Q: What is the target, and where does the binder sit on it?

A: The target is YdaF, a ribosomal N-acetyltransferase from Bacillales. The site combines helical surface with loops near the N-terminus, and a 63-residue minibinder covers it with a sheet rich in aromatic side chains. All structures here are computer models, and the effects on binding are predicted from them, not measured.

Q: Here is the target sequence: MWFKELETERLRLIEIGHHHAESLFEILSKDEVTKYDGIESLTLLEDARRLIDSFKSAYINKRGMRWGVILKDSGKFIGTVGLNQLSLANKRAEIGYEIHPEYWRKHLASEAVNEVLRYCFEELKLQRIAALTFKDNIASRNLLKKFGFKEEGSLRSYLFLREQSHDALVFSLLSIEYCQLRQQSVQGSNRF

And here is the starting binder: MREGGRIKKVEFLYEMRYEDWFYQYFAVYYYDDRNRLFRAYVAVYYHKGEVYFYPFYEEELPQ

Backbone model:
């Protein structure tokens, strides 16, 4: 399976390489980004290179797929979006993303997620996409609800970060639900 | 990747190009000195006339 790059109105979604390590480090070294990502903030550029290695091995092993988010008008690397725990056999994956804080509240995360969901359901033919988020991540919860994700419950003490355990809320979107919302969107629904 | 292993197979996986960077990715299957089978992933970098390789993943395989 070759890495499929994607495109939206304002974004290119591209394969990440080591030449992106500095940009990735700059984003993931910020606590305001990582507190909602389920990872510790990076402290060394070398950590970003190892993370890129893990994205690459996950892709080769068919367990994940992660895009770099490039803003078309500047060429700037502004974040990532992608799939964790990809199972082609079980037709499911988990979606995650992060965007540099300078680009928040511009609907760019929403634009990237929308295209990845399209790829998942229309090209990969997945049946289910899950998303995990923290209870206090209101922005993420609102974005998931706008895409029609349904809350399934809470995974108690699911993440251990910054010397504390944290619950994770589980949301999911099924292929049939995606298709119904897409029909409403074509007829001028509020999906956009 | 372990040095001195006996190579069983080298498999081209895919390649990636970005500006003047060119990468090729390979799976290298090899036996160690205890005859255990491994699969390693290796990137070969090409940039401004320089070429080098970079192992970045390894796992033991069942036999």
């Amino acid at each position: 399976m070759w890495f499929k790059e994607l495109e939206t109105e304002r974004l290119r979604l591209i394969e990440i390489g080591h030449h992106h390590a500095e940009s990735l480090f700059e984003i993931l070294s910020k606590d305001e980004v990582t507190k909602y990502d389920g990872i510790e903030s990076l402290t060394l550029l070398e950590d970003a290179r190892r993370l890129i290695d893990s994205f690459k091995s996950a892709y080769i092993n068919k367990r994940g797929m992660r895009w770099g988010v490039i803003l078309k008008d500047s060429g700037k690397f502004i974040g990532t979006v992608g799939l964790n725990q990809l199972s082609l056999a079980n037709k499911r994956a988990e979606i995650g993303y992060e965007i540099h804080p300078e680009y928040w509240r511009k609907h760019l995360a929403s634009e990237a997620v929308n295209e990845v969901l399209r790829y998942c359901f229309e090209e990969l033919k997945l049946q289910r996409i899950a998303a995990l988020t923290f209870k206090d991540n209101i922005a993420s919860r609102n974005l998931l609800k706008k895409f029609g994700f349904k809350e399934e419950g809470s995974l108690r003490s699911y993440l251990f970060l910054r010397e504390q355990s944290h619950d994770a809320l589980v949301f999911s979107l099924l292929s049939i639900e995606y298709c119904q919302l897409r029909q409403q969107s074509v007829q001028g629904s509020n999906r956009f | 990747m372990r040095e001195g292993g006996r190579i069983k197979k080298v498999e081209f996986l895919y390649e990636m190009r970005y500006e003047d960077w060119f990468y090729q990715y390979f799976a290298v299957y090899y036996y160690d000195d205890r005859n255990r089978l491994f699969r390693a992933y290796v990137a070969v970098y090409y940039h401004k006339g320089e070429v080098y390789f970079y192992p970045f993943y390894e796992e033991e395989l069942p036999q």

How do they meet?

A: Binder Leu13, Tyr14, Tyr41 and Phe56 gather around target Ile60, on a helix. Binder Tyr18, Trp21 and Tyr23 lie against target His19, while binder Tyr45 and Tyr54 meet target His18. Each trial is made on the current lead, the best design so far, and compared with it.

Q: What happens with M16Y, in the first strand, together with F56L, in the fourth?

A: Predicted binding is reduced. In the lead, binder Met16 touches target Glu15, and binder Phe56 lies along target Asp53, Lys56, Ser57 and Ile60. The variant cannot be placed reliably, and this trial does not separate the swaps. Neither is kept.

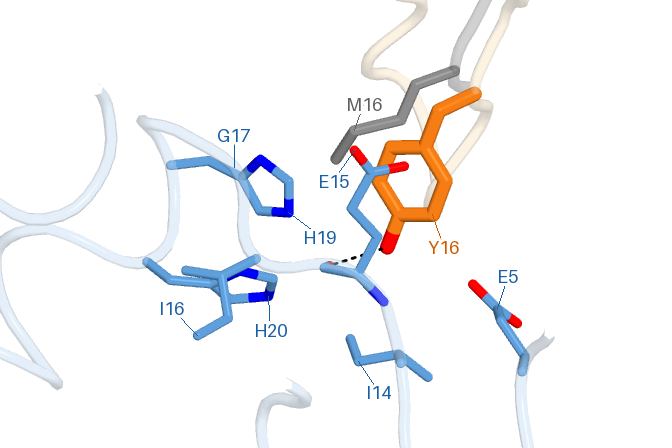
M16Y, with the old side chain in gray, the new one in orange, and target residues including Glu15, Gly17 and His19 in blue. In every panel, a dashed line is a polar contact in that particular model; only those that persist from model to model count as bonds in the text.

Q: And G4N, in a binder loop?

A: Predicted binding is essentially unchanged. Neither glycine nor asparagine makes a lasting contact with the target, and the starting design remains the lead.

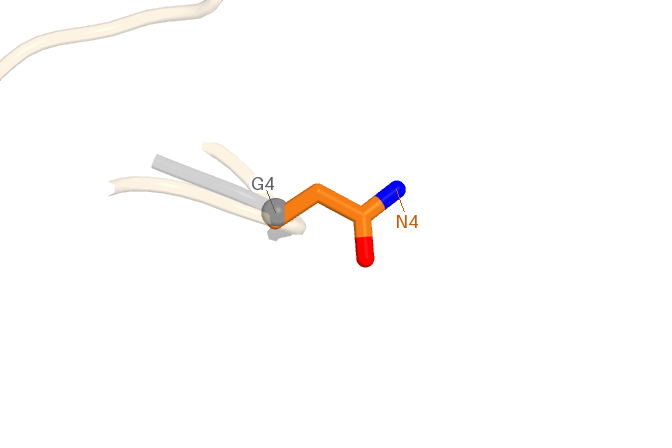
G4N, with no target residue near enough to be drawn.

Q: What does M16R do?

A: It gives a poorer predicted binder and is dropped. Arginine might be expected to pair with target Glu15, which the methionine touches, but no dependable arrangement of the complex emerges. A nearby opposite charge does not guarantee a salt bridge.

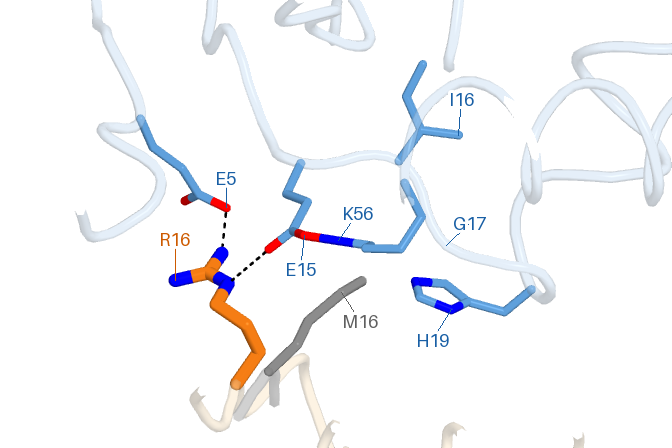
M16R, with target Glu5, Glu15, His19 and Lys56 among its neighbors.

Q: How about M16Y alone?

A: The modelled interface deteriorates, so methionine stays. The tyrosine still touches target Glu15 and adds a hydrogen bond to its backbone, but the ring may be awkward to accommodate. Since this variant keeps a defined position, F56L probably contributed to the loss of one in the first trial.

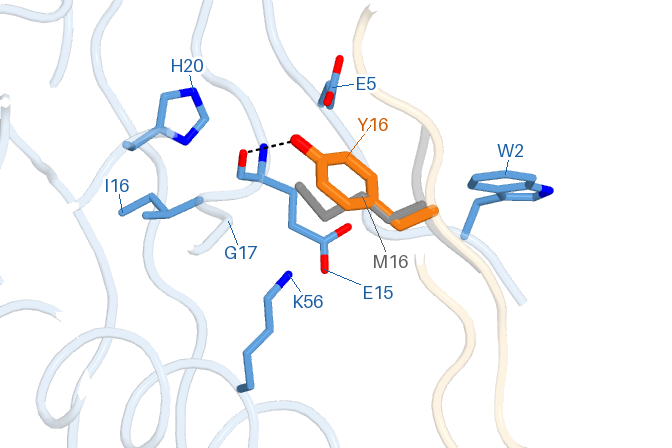
M16Y beside target Glu15, Ile16 and Gly17.

Q: The binder has its own Glu15, in the first strand. What comes of E15I?

A: Predicted binding stays about level, and the swap is not adopted. Binder Glu15 only grazes target Trp2, and isoleucine finds no consistent partner. Elsewhere, binder Met16 gains contact with target Gly17, while binder Tyr45 loses its packing and hydrogen bond with target His18.

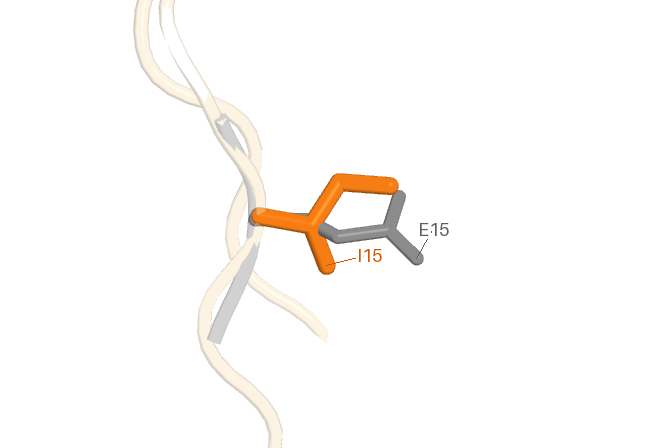
E15I on the binder, with no target residue within drawing range.

Q: And E15R at the same position?

A: This swap is predicted to destabilize the complex and is set aside. Arginine rests against target Trp2, and its backbone hydrogen-bonds to that of target Met1. However, binder Trp21 leaves target His19, and binder Tyr45 leaves target His18. Those losses may outweigh the gain at the N-terminus.

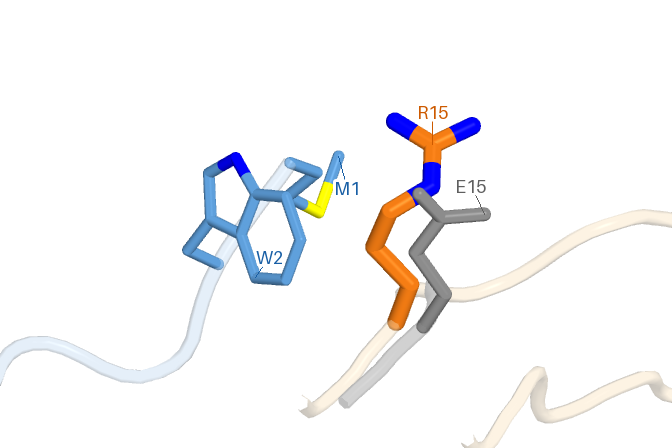
E15R next to target Met1 and Trp2.

Q: What if E15V is combined with M16N?

A: The result is a poorer predicted binder, so the lead holds. Valine makes the same backbone bond to target Met1 and, along with binder Arg17, touches target Trp2. Asparagine keeps the contact with target Glu15 and adds a hydrogen bond. Yet binder Trp21 and Tyr45 again lose their histidine partners, a possible cost that cannot be assigned to either swap alone.

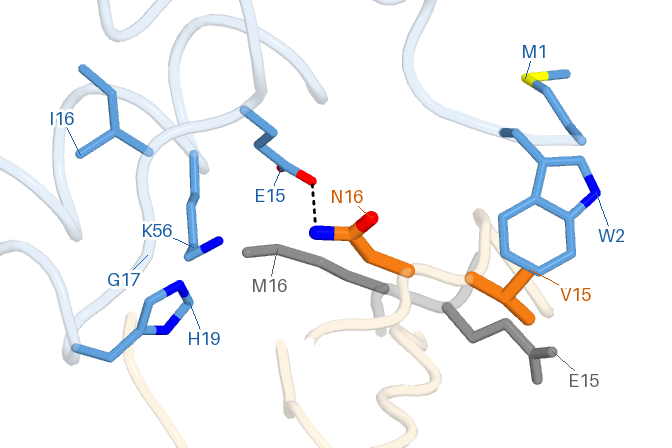
E15V and M16N, with target residues including Met1, Trp2 and Glu15.

Q: How does Y57S fare, in the loop after the fourth strand?

A: Predicted binding is sharply reduced, and the swap is discarded. Binder Tyr57 leans on target Ser57 and hydrogen-bonds to target Asn61. A serine may be too short to reach that helix, though the variant's placement is too uncertain to show this.

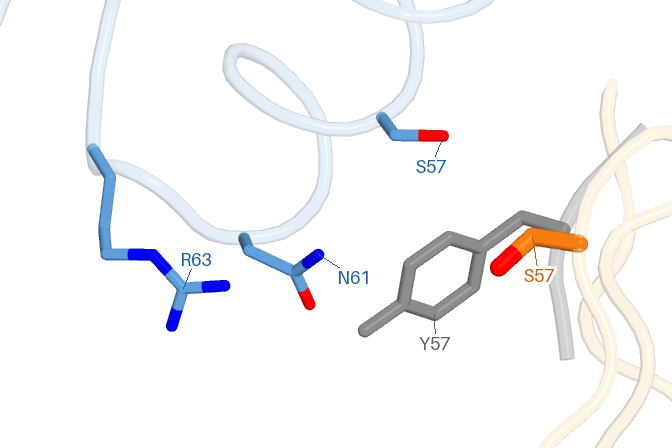
Binder swap Y57S facing target Ser57, Asn61 and Arg63.

Q: What about F56Y, next door?

A: The modelled interface deteriorates badly, so phenylalanine stays. The swap adds only a hydroxyl, yet leaves no trustworthy binding arrangement. Binder Phe56 lies against target Asp53, Lys56, Ser57 and Ile60, where there may be no room for that group, or no way to satisfy it once buried.

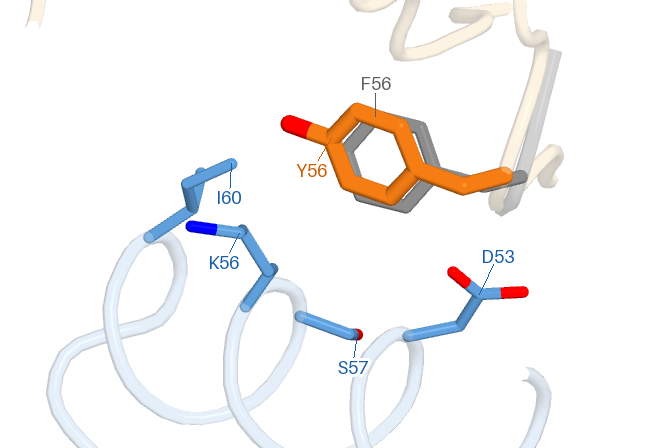
F56Y against target Asp53, Lys56, Ser57 and Ile60.

Q: What follows from Y14V in the first strand with Y41H in the third?

A: The pair is predicted to destabilize the complex greatly and is not kept. Binder Tyr14 touches target Trp2, Tyr59 and Ile60 and hydrogen-bonds to target Glu15. Binder Tyr41 covers target Ser57 and Ile60 and bonds to target Asn61. Smaller side chains plausibly give up much of this, but the variant has no reliable placement, and each swap's share is unknown.

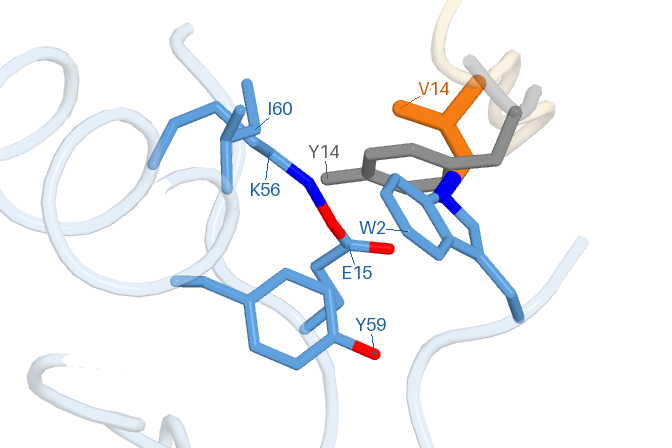
Y14V amid target Trp2, Glu15, Lys56, Tyr59 and Ile60.

Q: And L13Q, also in the first strand?

A: It makes a far poorer predicted binder, and leucine is retained. Binder Leu13 meets target Ile60, one hydrocarbon side chain against another. With glutamine the binder finds no clear seat, probably because a polar amide suits this nonpolar patch poorly.

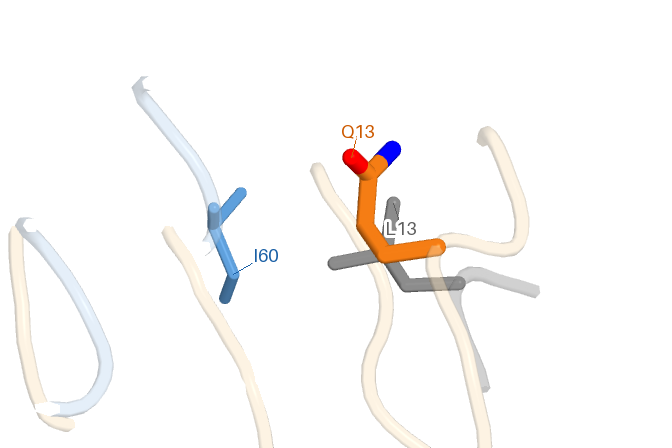
L13Q opposite target Ile60.

Q: What do E15Q and M16A do together?

A: Predicted binding is improved, and this becomes the current lead. Binder Gln15 lies against target Trp2 and forms backbone-to-backbone hydrogen bonds with target Met1 and Phe3, while binder Ala16 preserves the contact with target Glu15. Binder Tyr14, Arg17 and Tyr18 gain contacts with target Phe3, Trp2 and Ile14, respectively. In exchange, binder Tyr45 parts from target His18, and binder Tyr57 loses its bond to target Asn61.

A small side chain beside an uncharged one may let the strand settle closer to the target's N-terminus. Neither swap is tried alone, so the credit belongs to the pair.

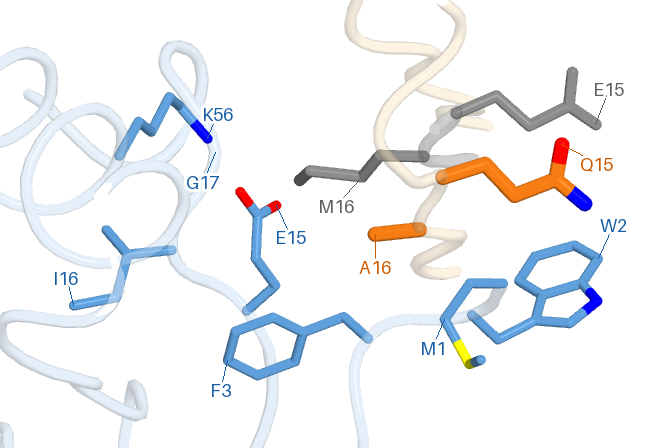
E15Q and M16A, with target residues including Met1, Trp2, Phe3 and Glu15.

Q: On that lead, what does Y18H do, further along the strand?

A: The modelled interface improves, and the swap is carried forward. Binder Tyr18 touches target Arg12, Ile14 and Ile70, whereas histidine retains only Ile14. The smaller ring may fit more comfortably, but the contacts themselves do not explain the gain.

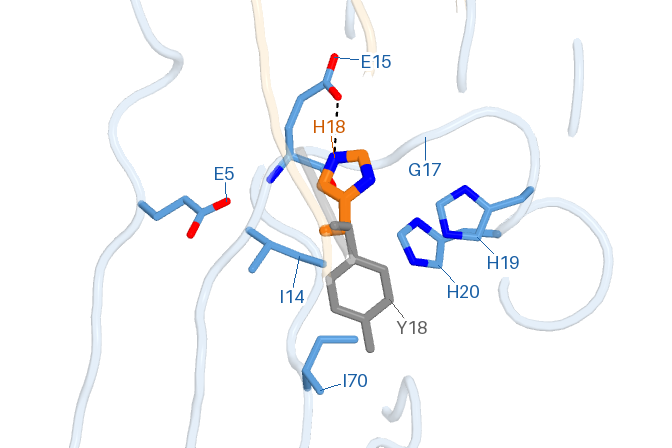
Y18H, with target Glu5, Ile14 and Ile70 among the residues nearby.

Q: How about Y54D, in the fourth strand?

A: There is no appreciable change in predicted binding, and the lead keeps its tyrosine. Binder Tyr54 contacts target His18 and Asp53 and hydrogen-bonds to the latter. Aspartate gives this up and puts a negative charge near target Asp53. That looks unfavorable, so the level outcome suggests this position contributes little.

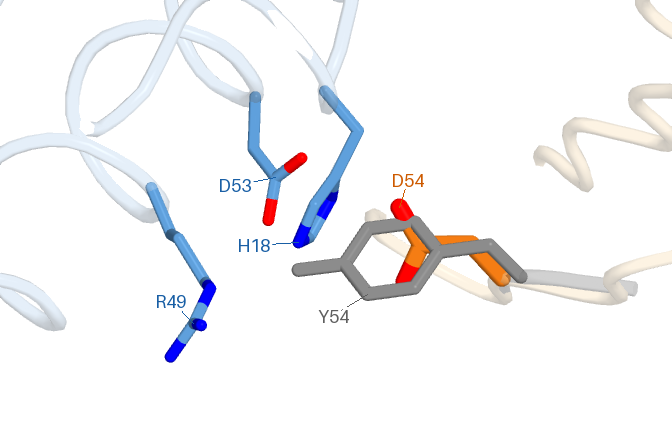
Y54D near target His18, Arg49 and Asp53.

Q: And R17I in the first strand with Y25Q in the second?

A: Predicted binding is greatly reduced, and both are dropped. In the lead, binder Arg17 rests on target Trp2, while binder Tyr25 both touches and hydrogen-bonds to target Glu15 and Lys56. The variant cannot be positioned with confidence, and either swap, or both, could be responsible.

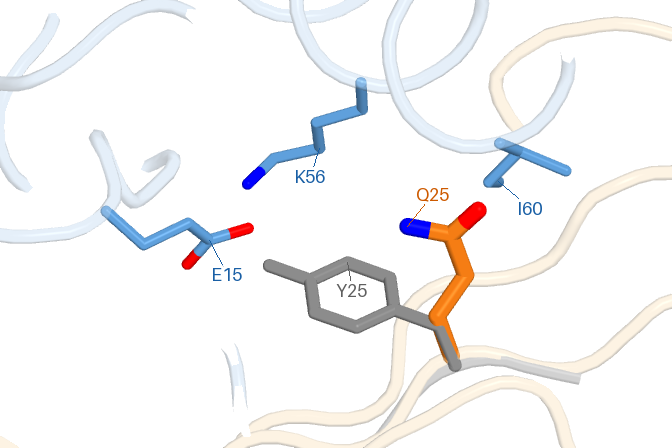
Y25Q laid onto the earlier design's pose, beside target Glu15, Lys56 and Ile60.

Q: What happens with Y57Q?

A: It is predicted to stabilize the complex and joins the lead. By now binder Tyr57 merely touches target Ser57, whereas glutamine hydrogen-bonds to it and reaches target Asp53. Glutamine may offer the reach that serine lacks, although serine was tried on an earlier lead.

Distant shifts may also matter. Binder His18 gains a hydrogen bond to target Glu5 and contact with target Arg12, and binder Tyr23 trades its bonds to target His18 and His19 for bonding to the backbone of target Glu15.

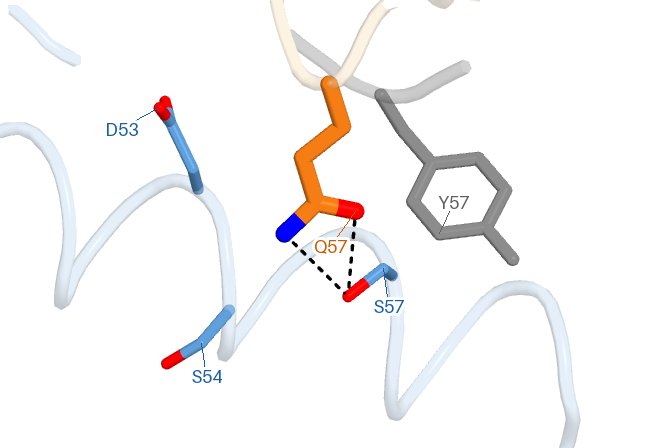
Y57Q alongside target Asp53, Ser54 and Ser57.

Q: What about W21Y, in the second strand?

A: The variant is a poorer predicted binder, so tryptophan stays. Either ring touches target His19, but binder His18 shifts from target Glu5 and Arg12 to target Glu15, and binder Tyr14 loses contact with target Met1. The larger ring may help hold the neighboring strand in place.

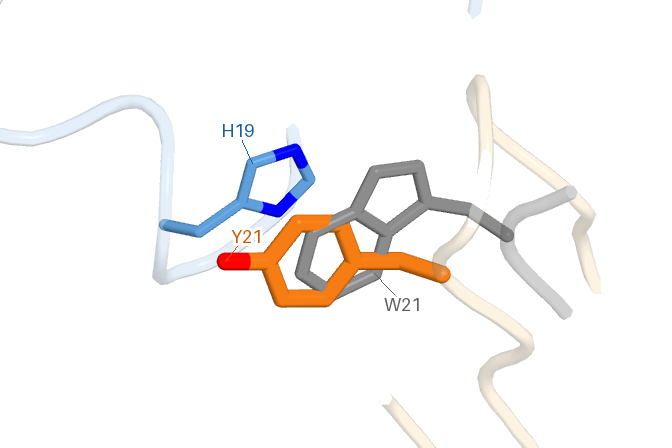
W21Y beside target His19.

Q: Which design is best overall?

A: The one carrying E15Q, M16A, Y18H and Y57Q. It is a far better predicted binder than the start, and its interface is modelled with confidence. Its sequence is: MREGGRIKKVEFLYQARHEDWFYQYFAVYYYDDRNRLFRAYVAVYYHKGEVYFYPFQEEELPQ

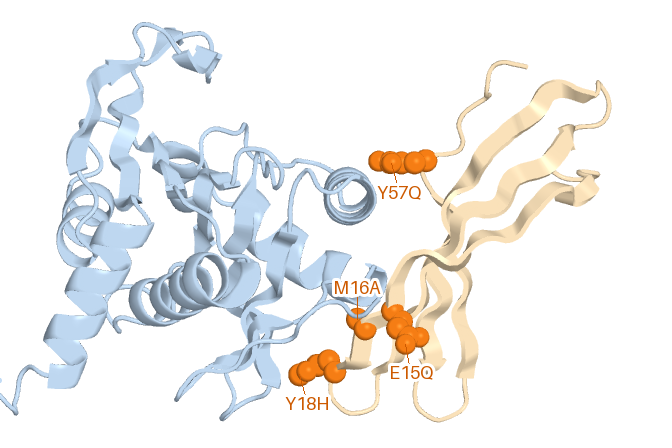
The whole final complex, with the target in pale blue, the binder in pale orange, and side chains that differ from the start as orange spheres.

Q: So what does this target want from a binder?

A: The predictions favor nonpolar and aromatic cover for the target helix from Asp53 to Ile60. On the binder, that means Leu13 and Phe56, and probably Tyr14, Tyr25 and Tyr41, though those tyrosines are only changed in paired swaps. They also favor a first strand that bonds to the backbone of target Met1 and Phe3, as it does with binder Gln15 and a small Ala16. Around this core, they prefer binder His18 near target Glu5 and Ile14, binder Trp21 on target His19, and a long polar Gln57 reaching target Ser57.

The binder changes they disfavor are a polar amide at position 13, arginine at 15, tyrosine or arginine at 16, a smaller ring at 21, an added hydroxyl at 56 and a short serine at 57. A new hydrogen bond is not enough by itself: several variants gain one and still lose predicted binding, so each swap has to be judged across the whole interface.